# Substitutions in a nanobody designed against a Salimicrobium PemK-like, MazF-like toxin

The target was the PemK-like, MazF-like toxin of a type II toxin-antitoxin system from Salimicrobium.

Target sequence, possibly a single domain: MQVGHLYELLFPYEEKQGGSRRPVFILAVNTEQHNALGLKITHSGPTYNHPYRYRVQDWSHANLDEGSHIQYDRYKRYDNQTLRSRGVLSERDYREIARLFTRYHLL

Starting nanobody, numbered sequentially: DVQLQESGGGLVQAGGSLRLSCAASGSVDRFTVMGWWRQAPGKEREFVARILDGRDTALADSVKGRFTISIDSAENTLALQMNRLKPEDTAVYYCFAFYKRFYWGQGTQVTVSS

Computed backbone of the complex, before any changes:
Amino acid sequence: MQVGHLYELLFPYEEKQGGSRRPVFILAVNTEQHNALGLKITHSGPTYNHPYRYRVQDWSHANLDEGSHIQYDRYKRYDNQTLRSRGVLSERDYREIARLFTRYHLL
Amino acid sequence: DVQLQESGGGLVQAGGSLRLSCAASGSVDRFTVMGWWRQAPGKEREFVARILDGRDTALADSVKGRFTISIDSAENTLALQMNRLKPEDTAVYYCFAFYKRFYWGQGTQVTVSS
């Protein structure tokens, strides 16, 4: 799996067991432990109860629909796998989501 | 591959000052965030300060008003100015950076004697 790319992966539900297969954005990789840090893609924008969603600006470049959002308050670690990429974020979208993620989780 | 190397640690009396530096292989401007964490003996690593995109700073409450984080573009380093040091500031201080991967330095010891 490559940083900045999107893959179809299982992402856990927040309040119940299990998960759904959905687009997952790879924010970072750990080459020593062979894992990747993934954030889910959703069409639900920020709301009072779910405020931590970033609207992808260059959605067409990333092979996403307009209104695609990345949820950055939750993440999952994935064992590194050989999967087909379904898209890649633009550099400006990557930098902004990386900034929001680190701001949320590192203070 | 990025390497981070801290320097500037040492022994200082309470009320004193130290300036930590973190050198990076390559440009410090490429990182989304750089920062400092510390770990005292028998404790978990704790956040000290970070700087986003070279300008947006945040500091832990325990060090606000005493510590300052900055980028030194001329030297291509991250700096932590530590003033009015207290014995509670005694720890190993780690430089941290993020862009696509998390990078950590090896740490530099800061010891504040009363």
């Amino acid at each position: 799996m490559q940083v900045g790319h999107l893959y179809e992966l299982l992402f856990p539900y927040e309040e119940k067991q299990g998960g759904s297969r959905r687009p997952v954005f790879i924010l970072a990789v750990n080459t020593e432990q062979h894992n990747a840090l993934g954030l889910k893609i959703t069409h639900s924008g920020p709301t009072y109860n779910h405020p931590y969603r970033y609207r992808v600006q260059d959605w067409s470049h990333a092979n996403l629909d307009e209104g695609s959002h990345i949820q950055y308050d939750r993440y999952k670690r994935y064992d590194n796998q050989t999967l087909r990429s379904r898209g890649v974020l633009s550099e400006r979208d990557y930098r902004e989501i990386a900034r929001l993620f680190t701001r949320y989780h590192l203070l | 591959d990025v390497q981070l190397q801290e320097s500037g640690g040492g022994l200082v009396q309470a009320g004193g000052s130290l300036r930590l530096s973190c050198a990076a292989s390559g440009s410090v401007d490429r990182f989304t965030v750089m920062g400092w964490w510390r770990q005292a003996p028998g404790k978990e690593r704790e956040f000290v300060a970070r700087i986003l995109d070279g300008r947006d700073t945040a500091l832990a409450d325990s060090v606000k008003g005493r510590f300052t984080i900055s980028i030194d573009s001329a030297e291509n380093t991250l700096a932590l100015q530590m003033n009015r040091l207290k014995p509670e500031d005694t720890a190993v201080y780690y430089c941290f950076a993020f862009y696509k991967r998390f990078y950590w330095g090896q740490g530099t010891q800061v010891t504040v004697s009363s």

All structures and binding effects here are model predictions, and experiments might show otherwise.

## R101W

The first mutant replaced the binder's Arg101, a CDR3 residue that only grazed target Val29 and Thr31. It ranked level with the parent, the best design so far, and was not kept. The tryptophan lay against target Ala28, Val29, Asn30 and Leu37. Elsewhere, the binder lost the Asp56 salt bridge to target Arg103 and the hydrogen bonds from Tyr99 to target Glu91 and from the Arg30 backbone to target Arg95. These losses may have offset the added packing.

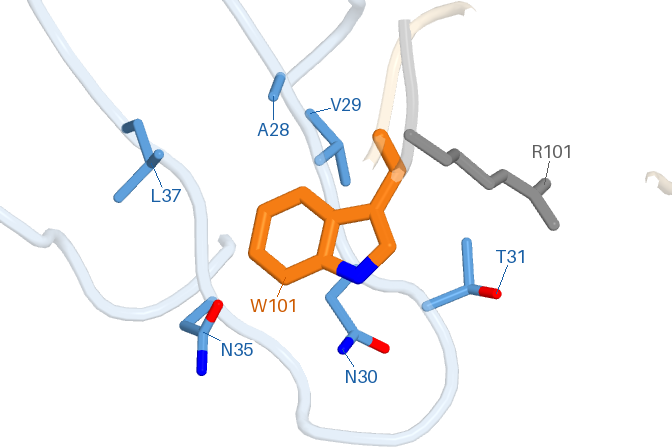
R101W near target Ala28, Val29, Asn30 and Leu37, with the old side chain in gray, the new one in orange and target residues in blue. In every panel, a dashed line is a polar contact in that particular model; the discussion ignores those that don't recur across predictions.

## F102M

Binder Phe102, also in CDR3, made only marginal contact with target Ala28. Substituting methionine was computed to be unfavorable, and the parent was retained. The mutant could not be placed reliably on the target. So small a contact does not explain the result, although the ring may have helped support the loop.

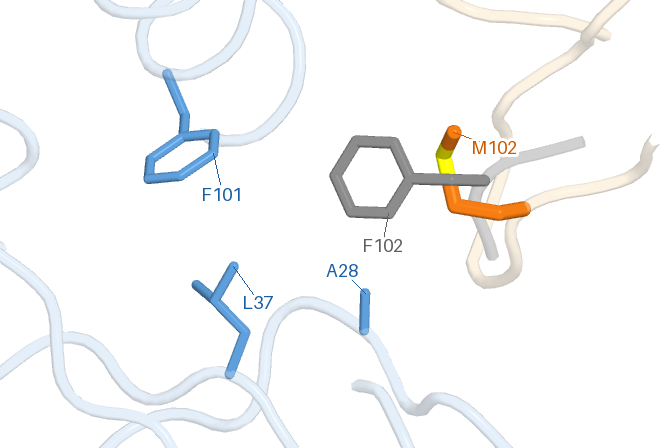
F102M beside target Ala28, Leu37 and Phe101.

## R50E

In CDR2, binder Arg50 sat close to the like-charged target Arg103, and R50E reversed its charge. The result was a large predicted loss, with no dependable binding orientation. Although glutamate might have been expected to attract Arg103, the arginine apparently supplied something that outweighed any repulsion.

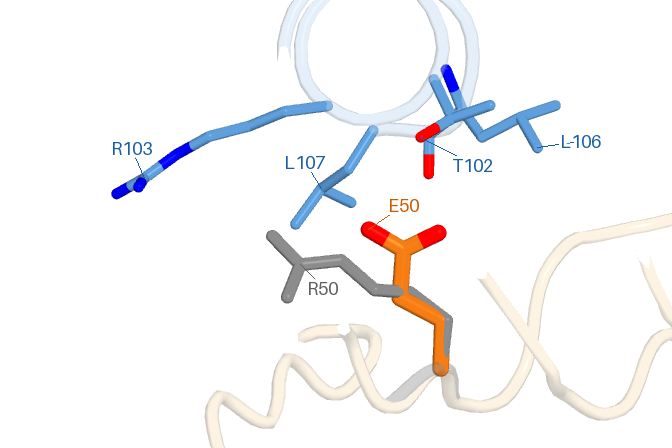
R50E laid onto the parent's pose, with target Thr102, Arg103, Leu106 and Leu107.

## R101K

Lysine preserved the positive charge of binder Arg101, which lightly brushed target Val29 and Thr31. The substitution was computed to be neutral and was not adopted. Lysine touched the same residues just as lightly. Binder Arg50 gained a hydrogen bond to the backbone of target Leu106, while binder Lys100 lost its backbone pairing with target Val29. Together with R101W, this suggested that position 101 tolerated quite different side chains.

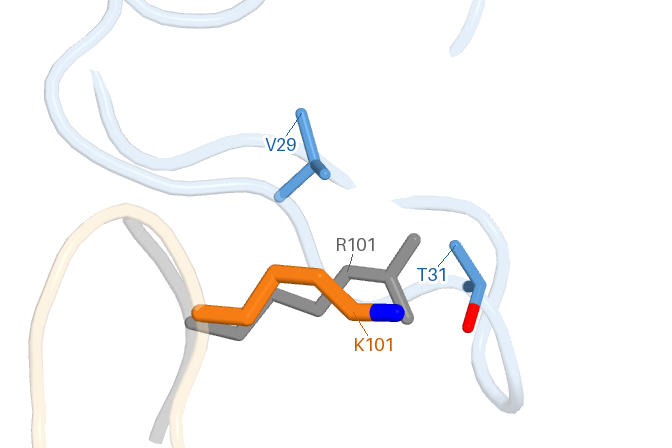
R101K next to target Val29 and Thr31.

## D56S

Asp56 in the binder's CDR2 formed a salt bridge with target Arg103. The mutant carrying serine there ranked lower than the parent and was dropped. Its placement on the target was uncertain. A short, neutral hydroxyl cannot replace an ion pair, so the result probably reflected the value of a negative charge facing Arg103.

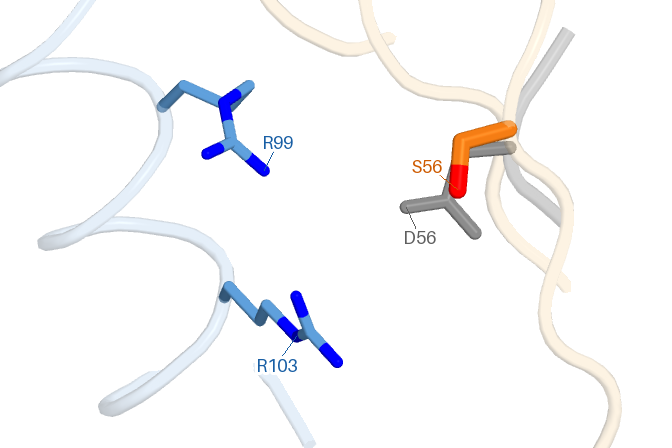
D56S with target Arg99 and Arg103.

## R50M

Methionine offered a long but uncharged replacement for binder Arg50, the neighbor of target Arg103. This substitution was computed to be strongly unfavorable and yielded no trustworthy complex. Since acidic and neutral replacements both ranked far lower, the guanidinium group itself probably mattered. It may have donated hydrogen bonds to the target backbone, as seen with Leu106 in the R101K mutant.

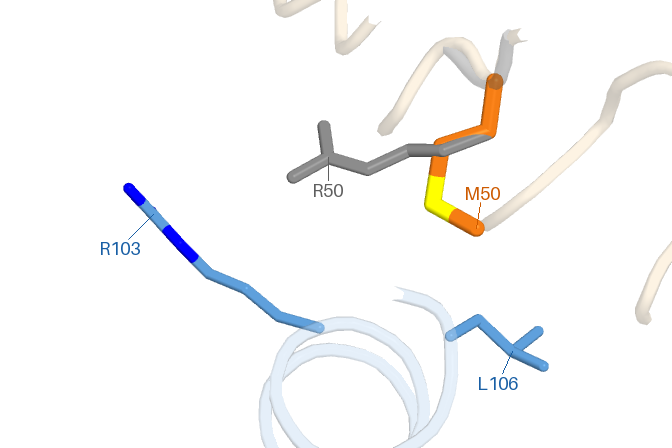
R50M superimposed on the parent's pose, near target Arg103 and Leu106.

## Y99D

Binder Tyr99 in CDR3 hydrogen-bonded to target Glu91 and rested against Tyr94 and Arg95 on the same helix. Exchanging it for aspartate produced a predicted loss, so tyrosine stayed. No well-defined pose emerged. Aspartate could in principle have paired with Arg95, but it lacked the ring's packing surface and would have brought a negative charge toward Glu91.

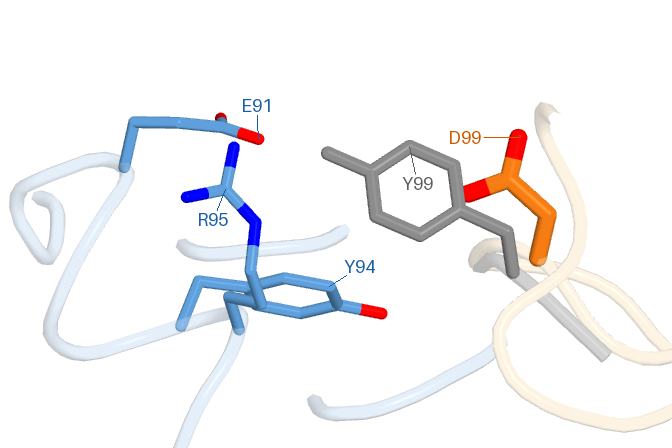
Y99D facing target Glu91, Tyr94 and Arg95.

## R30S

Arg30 in the binder's CDR1 used its backbone to hydrogen-bond with target Arg95. With serine in its place, the mutant ranked higher and became the new parent. Ser30 made only slight contact with Arg95, so new contacts did not account for the improvement. One plausible reason was the removal of a positive charge from the vicinity of an arginine-rich target helix.

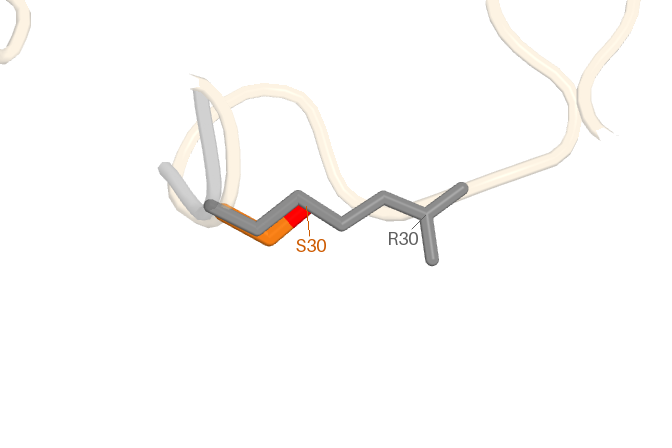
R30S, with no target residue close enough to be drawn.

## D29S

The adjacent binder residue, Asp29, was only just in contact with target Arg95. Serine here brought neither a predicted gain nor a loss, and the R30S parent was kept. Ser29 had no persistent contact with the target. The aspartate had probably been too peripheral for its charge to contribute much.

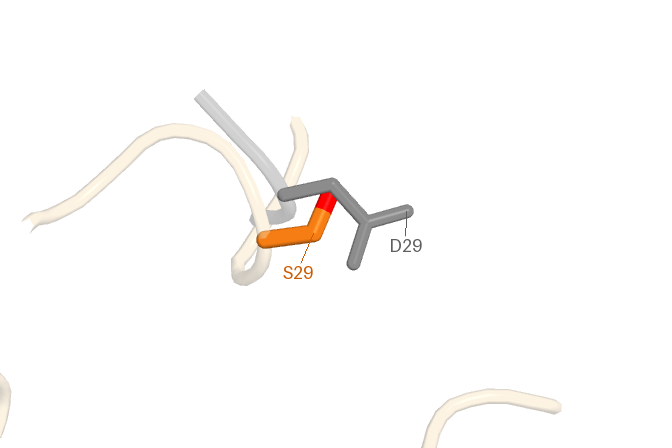
D29S, shown without target residues because none lies near enough.

## Y99V

This mutant put valine in place of binder Tyr99, which bonded to target Glu91 and leaned on Tyr94 and Arg95. It ranked far lower than the parent, and its position on the target was unresolved. Valine is hydrophobic, but it is short and has no hydroxyl. Taken with Y99D, the result suggested that the site needed tyrosine's reach, flat ring or hydrogen-bond donor, though the mutants did not separate these features.

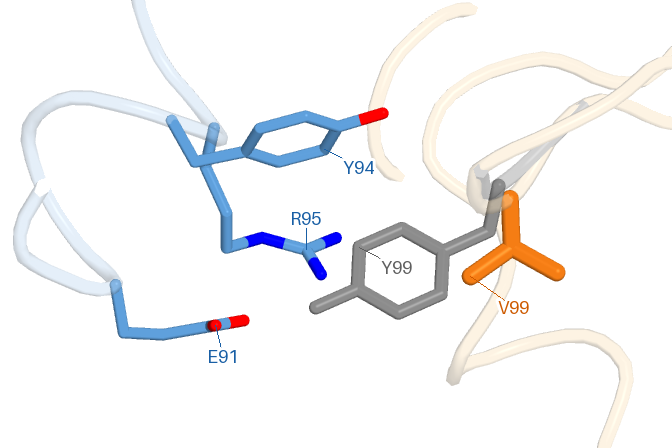
Y99V overlaid on the parent's pose, with target Glu91, Tyr94 and Arg95.

## D53K+F98N

Binder Asp53 in CDR2, initially salt-bridged to target Arg95, only skirted Arg95 and Arg99 in this parent. Binder Phe98 in CDR3 lay against target Leu27, Ala28 and Thr102. Changing them to lysine and asparagine, respectively, gave a large predicted loss, and neither substitution was kept. No credible pose was obtained. Lysine would have faced the target's arginines, and asparagine would have put a small polar group on a largely nonpolar patch. Either or both could have been responsible.

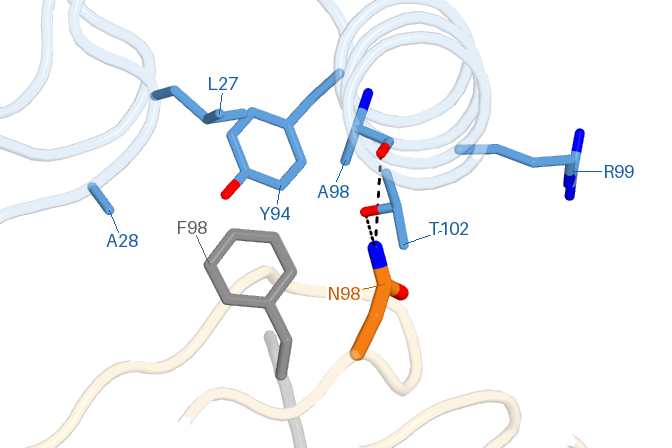
F98N from the double mutant, with target Leu27, Ala28, Tyr94, Ala98, Arg99 and Thr102.

## K100S

Lys100 in the binder's CDR3 nestled against target Val3 and Tyr94, while its backbone hydrogen-bonded to Tyr94 and to the backbone of target Val29. Shortening it to serine was computed to be highly unfavorable. The mutant had no reliable docked arrangement. Serine had the same backbone groups available, so the missing side chain was the likely cause: lysine's methylene groups can pack much like a hydrophobic residue.

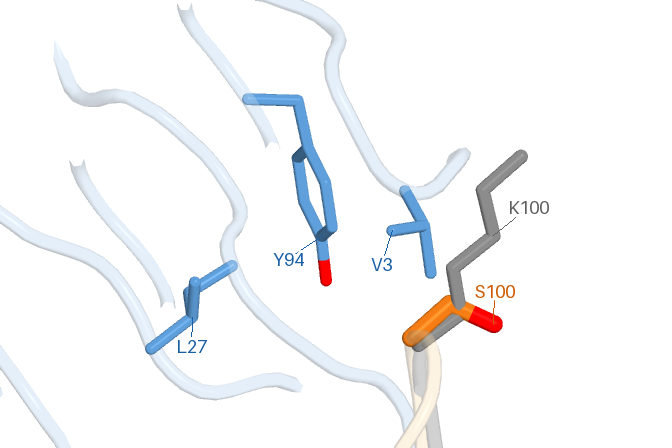
K100S placed on the parent's pose, beside target Val3, Leu27 and Tyr94.

## K100V

Valine was next substituted for binder Lys100, whose side chain contacted target Val3 and Tyr94 and whose backbone paired with target Val29. The predicted loss was large, no convincing pose was found, and lysine remained. Nonpolar character alone was apparently insufficient. Valine may have been too short to span the site, and its branching next to the backbone may have disturbed the loop.

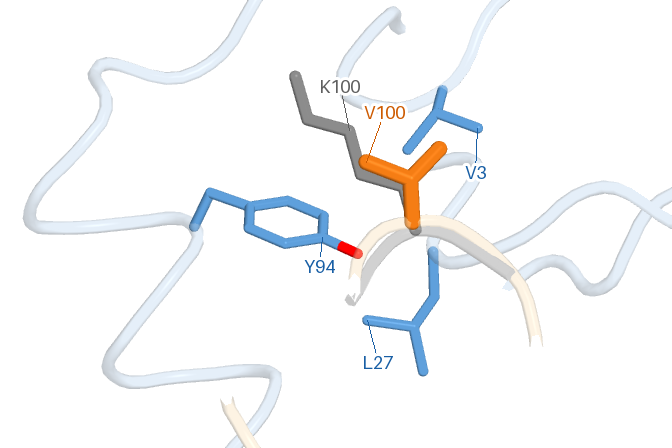
K100V modelled onto the parent's pose, near target Val3, Leu27 and Tyr94.

## T32I

Binder Thr32 in CDR1 sat against Ala98 and Arg99 of the target helix. Isoleucine gave a predicted gain and was carried forward alongside R30S. Ile32 kept those contacts and extended to target Arg95. The backbone of binder Ser30 now hydrogen-bonded to Arg95, binder Leu52 reached target Thr102, and binder Arg50 was no longer close to target Arg103, although binder Phe98 lost contact with Thr102. The larger nonpolar side chain probably fitted better over Ala98 and the aliphatic stems of the flanking arginines.

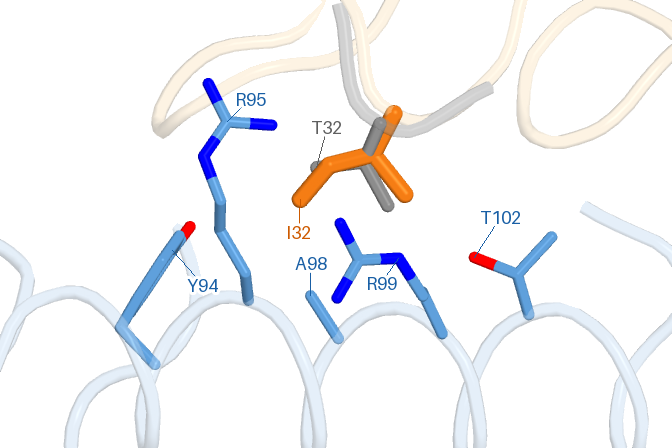
T32I against target Arg95, Ala98 and Arg99, with Tyr94 and Thr102 nearby.

## L52D+D56E

In the binder's CDR2, Leu52 contacted target Arg99 and Thr102, and Asp56 was salt-bridged to target Arg103. They were changed together to aspartate and glutamate, respectively. The pair was computed to be favorable, and this mutant became the parent.

Asp52 stayed against Arg99 and formed a salt bridge with Arg103, while the longer Glu56 both paired with Arg103 and lay along it. Binder Arg50 now rested on Arg103 and hydrogen-bonded to the backbone of target Leu106, and the backbone of binder Phe31 bonded to target Arg95. Surrounding Arg103 with acidic groups probably helped, and may have eased its closeness to Arg50. The gain could not be assigned to either substitution alone.

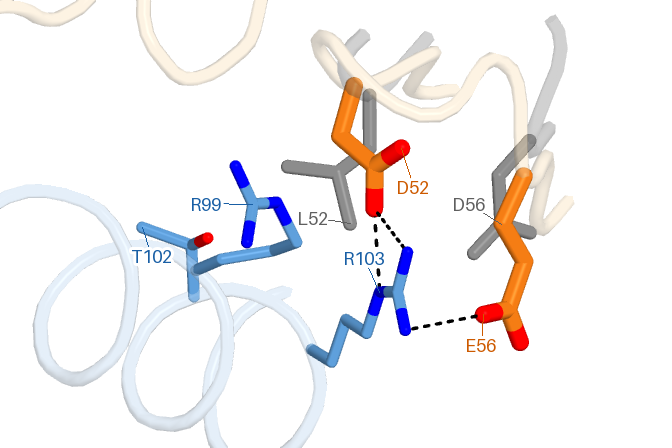
L52D+D56E around target Arg99, Thr102 and Arg103.

## D52Q

Glutamine replaced binder Asp52, which touched target Arg99 and formed an ion pair with target Arg103. This mutant ranked lower, and aspartate was retained. Gln52 hydrogen-bonded to target Thr102 and the Arg99 backbone but made no salt bridge. The binder also lost the packing of Arg50 on Arg103, along with the Asp53 salt bridge and Phe31 backbone bond to target Arg95. Neutral hydrogen bonds apparently did not compensate for the charge, although the longer side chain may also have shifted the loop.

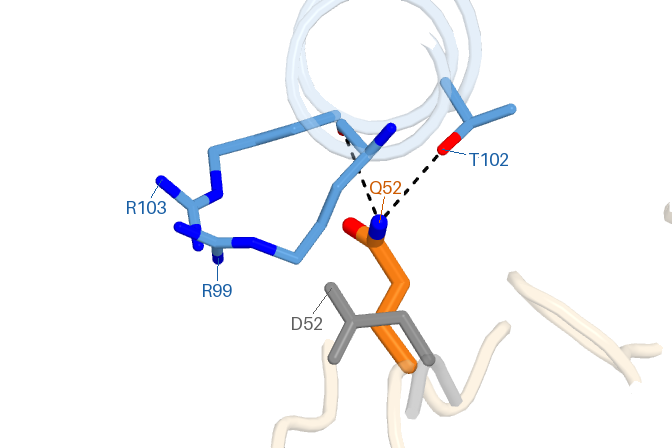
D52Q among target Arg99, Thr102 and Arg103.

## K100L

Leucine was substituted for binder Lys100, which lay against target Val3 and Tyr94 and made backbone hydrogen bonds to Val29 and Tyr94. The change was computed to be unfavorable and was discarded. Leu100 nevertheless reproduced all of these contacts, so they did not explain the loss. Its milder effect than serine or valine suggested that length helped preserve the pose, with lysine's further reach, flexibility or charge perhaps adding something more.

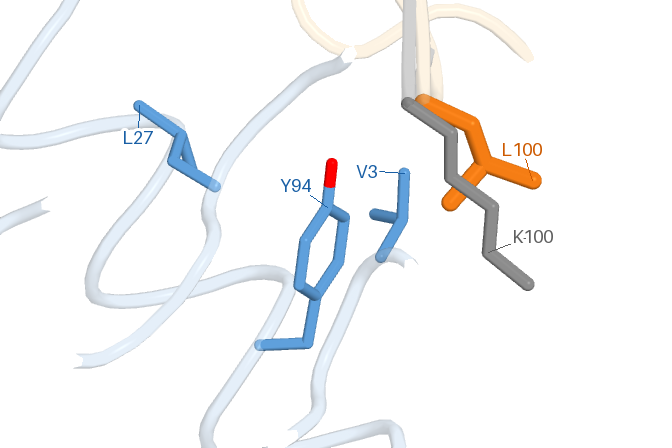
K100L with target Val3, Leu27 and Tyr94.

## The resulting design

The best design overall carried R30S+T32I+L52D+D56E. It ranked far higher than the starting nanobody, and its interface was predicted with confidence.

Final sequence: DVQLQESGGGLVQAGGSLRLSCAASGSVDSFIVMGWWRQAPGKEREFVARIDDGRETALADSVKGRFTISIDSAENTLALQMNRLKPEDTAVYYCFAFYKRFYWGQGTQVTVSS

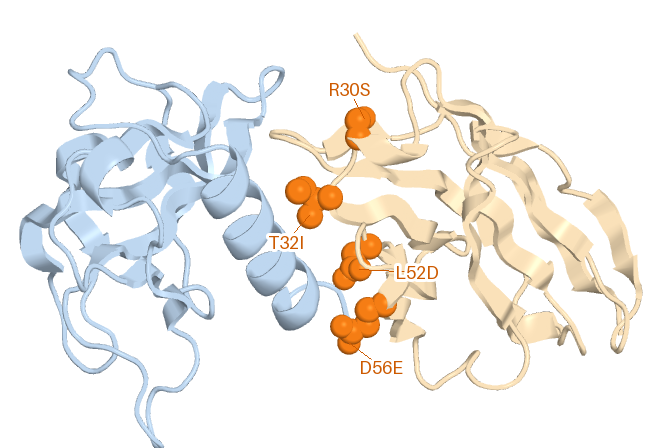
The final complex, with the target in pale blue, the binder in pale orange and the side chains that differ from the start as orange spheres.

## What the predictions favor against this target

The modelled interface centered on the target's helical surface from Glu91 to Arg103. Against its arginines, the predictions favored acidic CDR2 residues: binder Asp52 and Glu56 paired with target Arg103, and binder Asp53 with target Arg95 and Arg99. Binder Arg50 was a preferred exception, probably because it hydrogen-bonded to the backbone of target Arg103 and Leu106. In CDR1, small, neutral Ser30 and nonpolar Ile32 were favored, with the backbone of residues 30 and 31 engaging target Arg95.

In CDR3, the preferred residues were Tyr99, whose ring and hydroxyl met target Tyr94 and Glu91, and Lys100, whose long side chain lay against target Val3 and Tyr94 while its backbone paired with target Val29. Nonpolar binder residues completed the interface: Phe98 on target Leu27, Ala28 and Thr102, Val33 on Thr102, Phe96 on Leu106, and Phe47 on Leu106 and Leu107. None of these nonpolar positions was tested alone.

The predictions argued against replacing binder Arg50, shortening Tyr99 or Lys100, neutralizing position 52 or 56, or combining a basic residue at 53 with a small polar one at 98. Binder Phe102 was preferred to methionine despite its minimal contact, whereas positions 29 and 101 tolerated the substitutions tried without a predicted gain.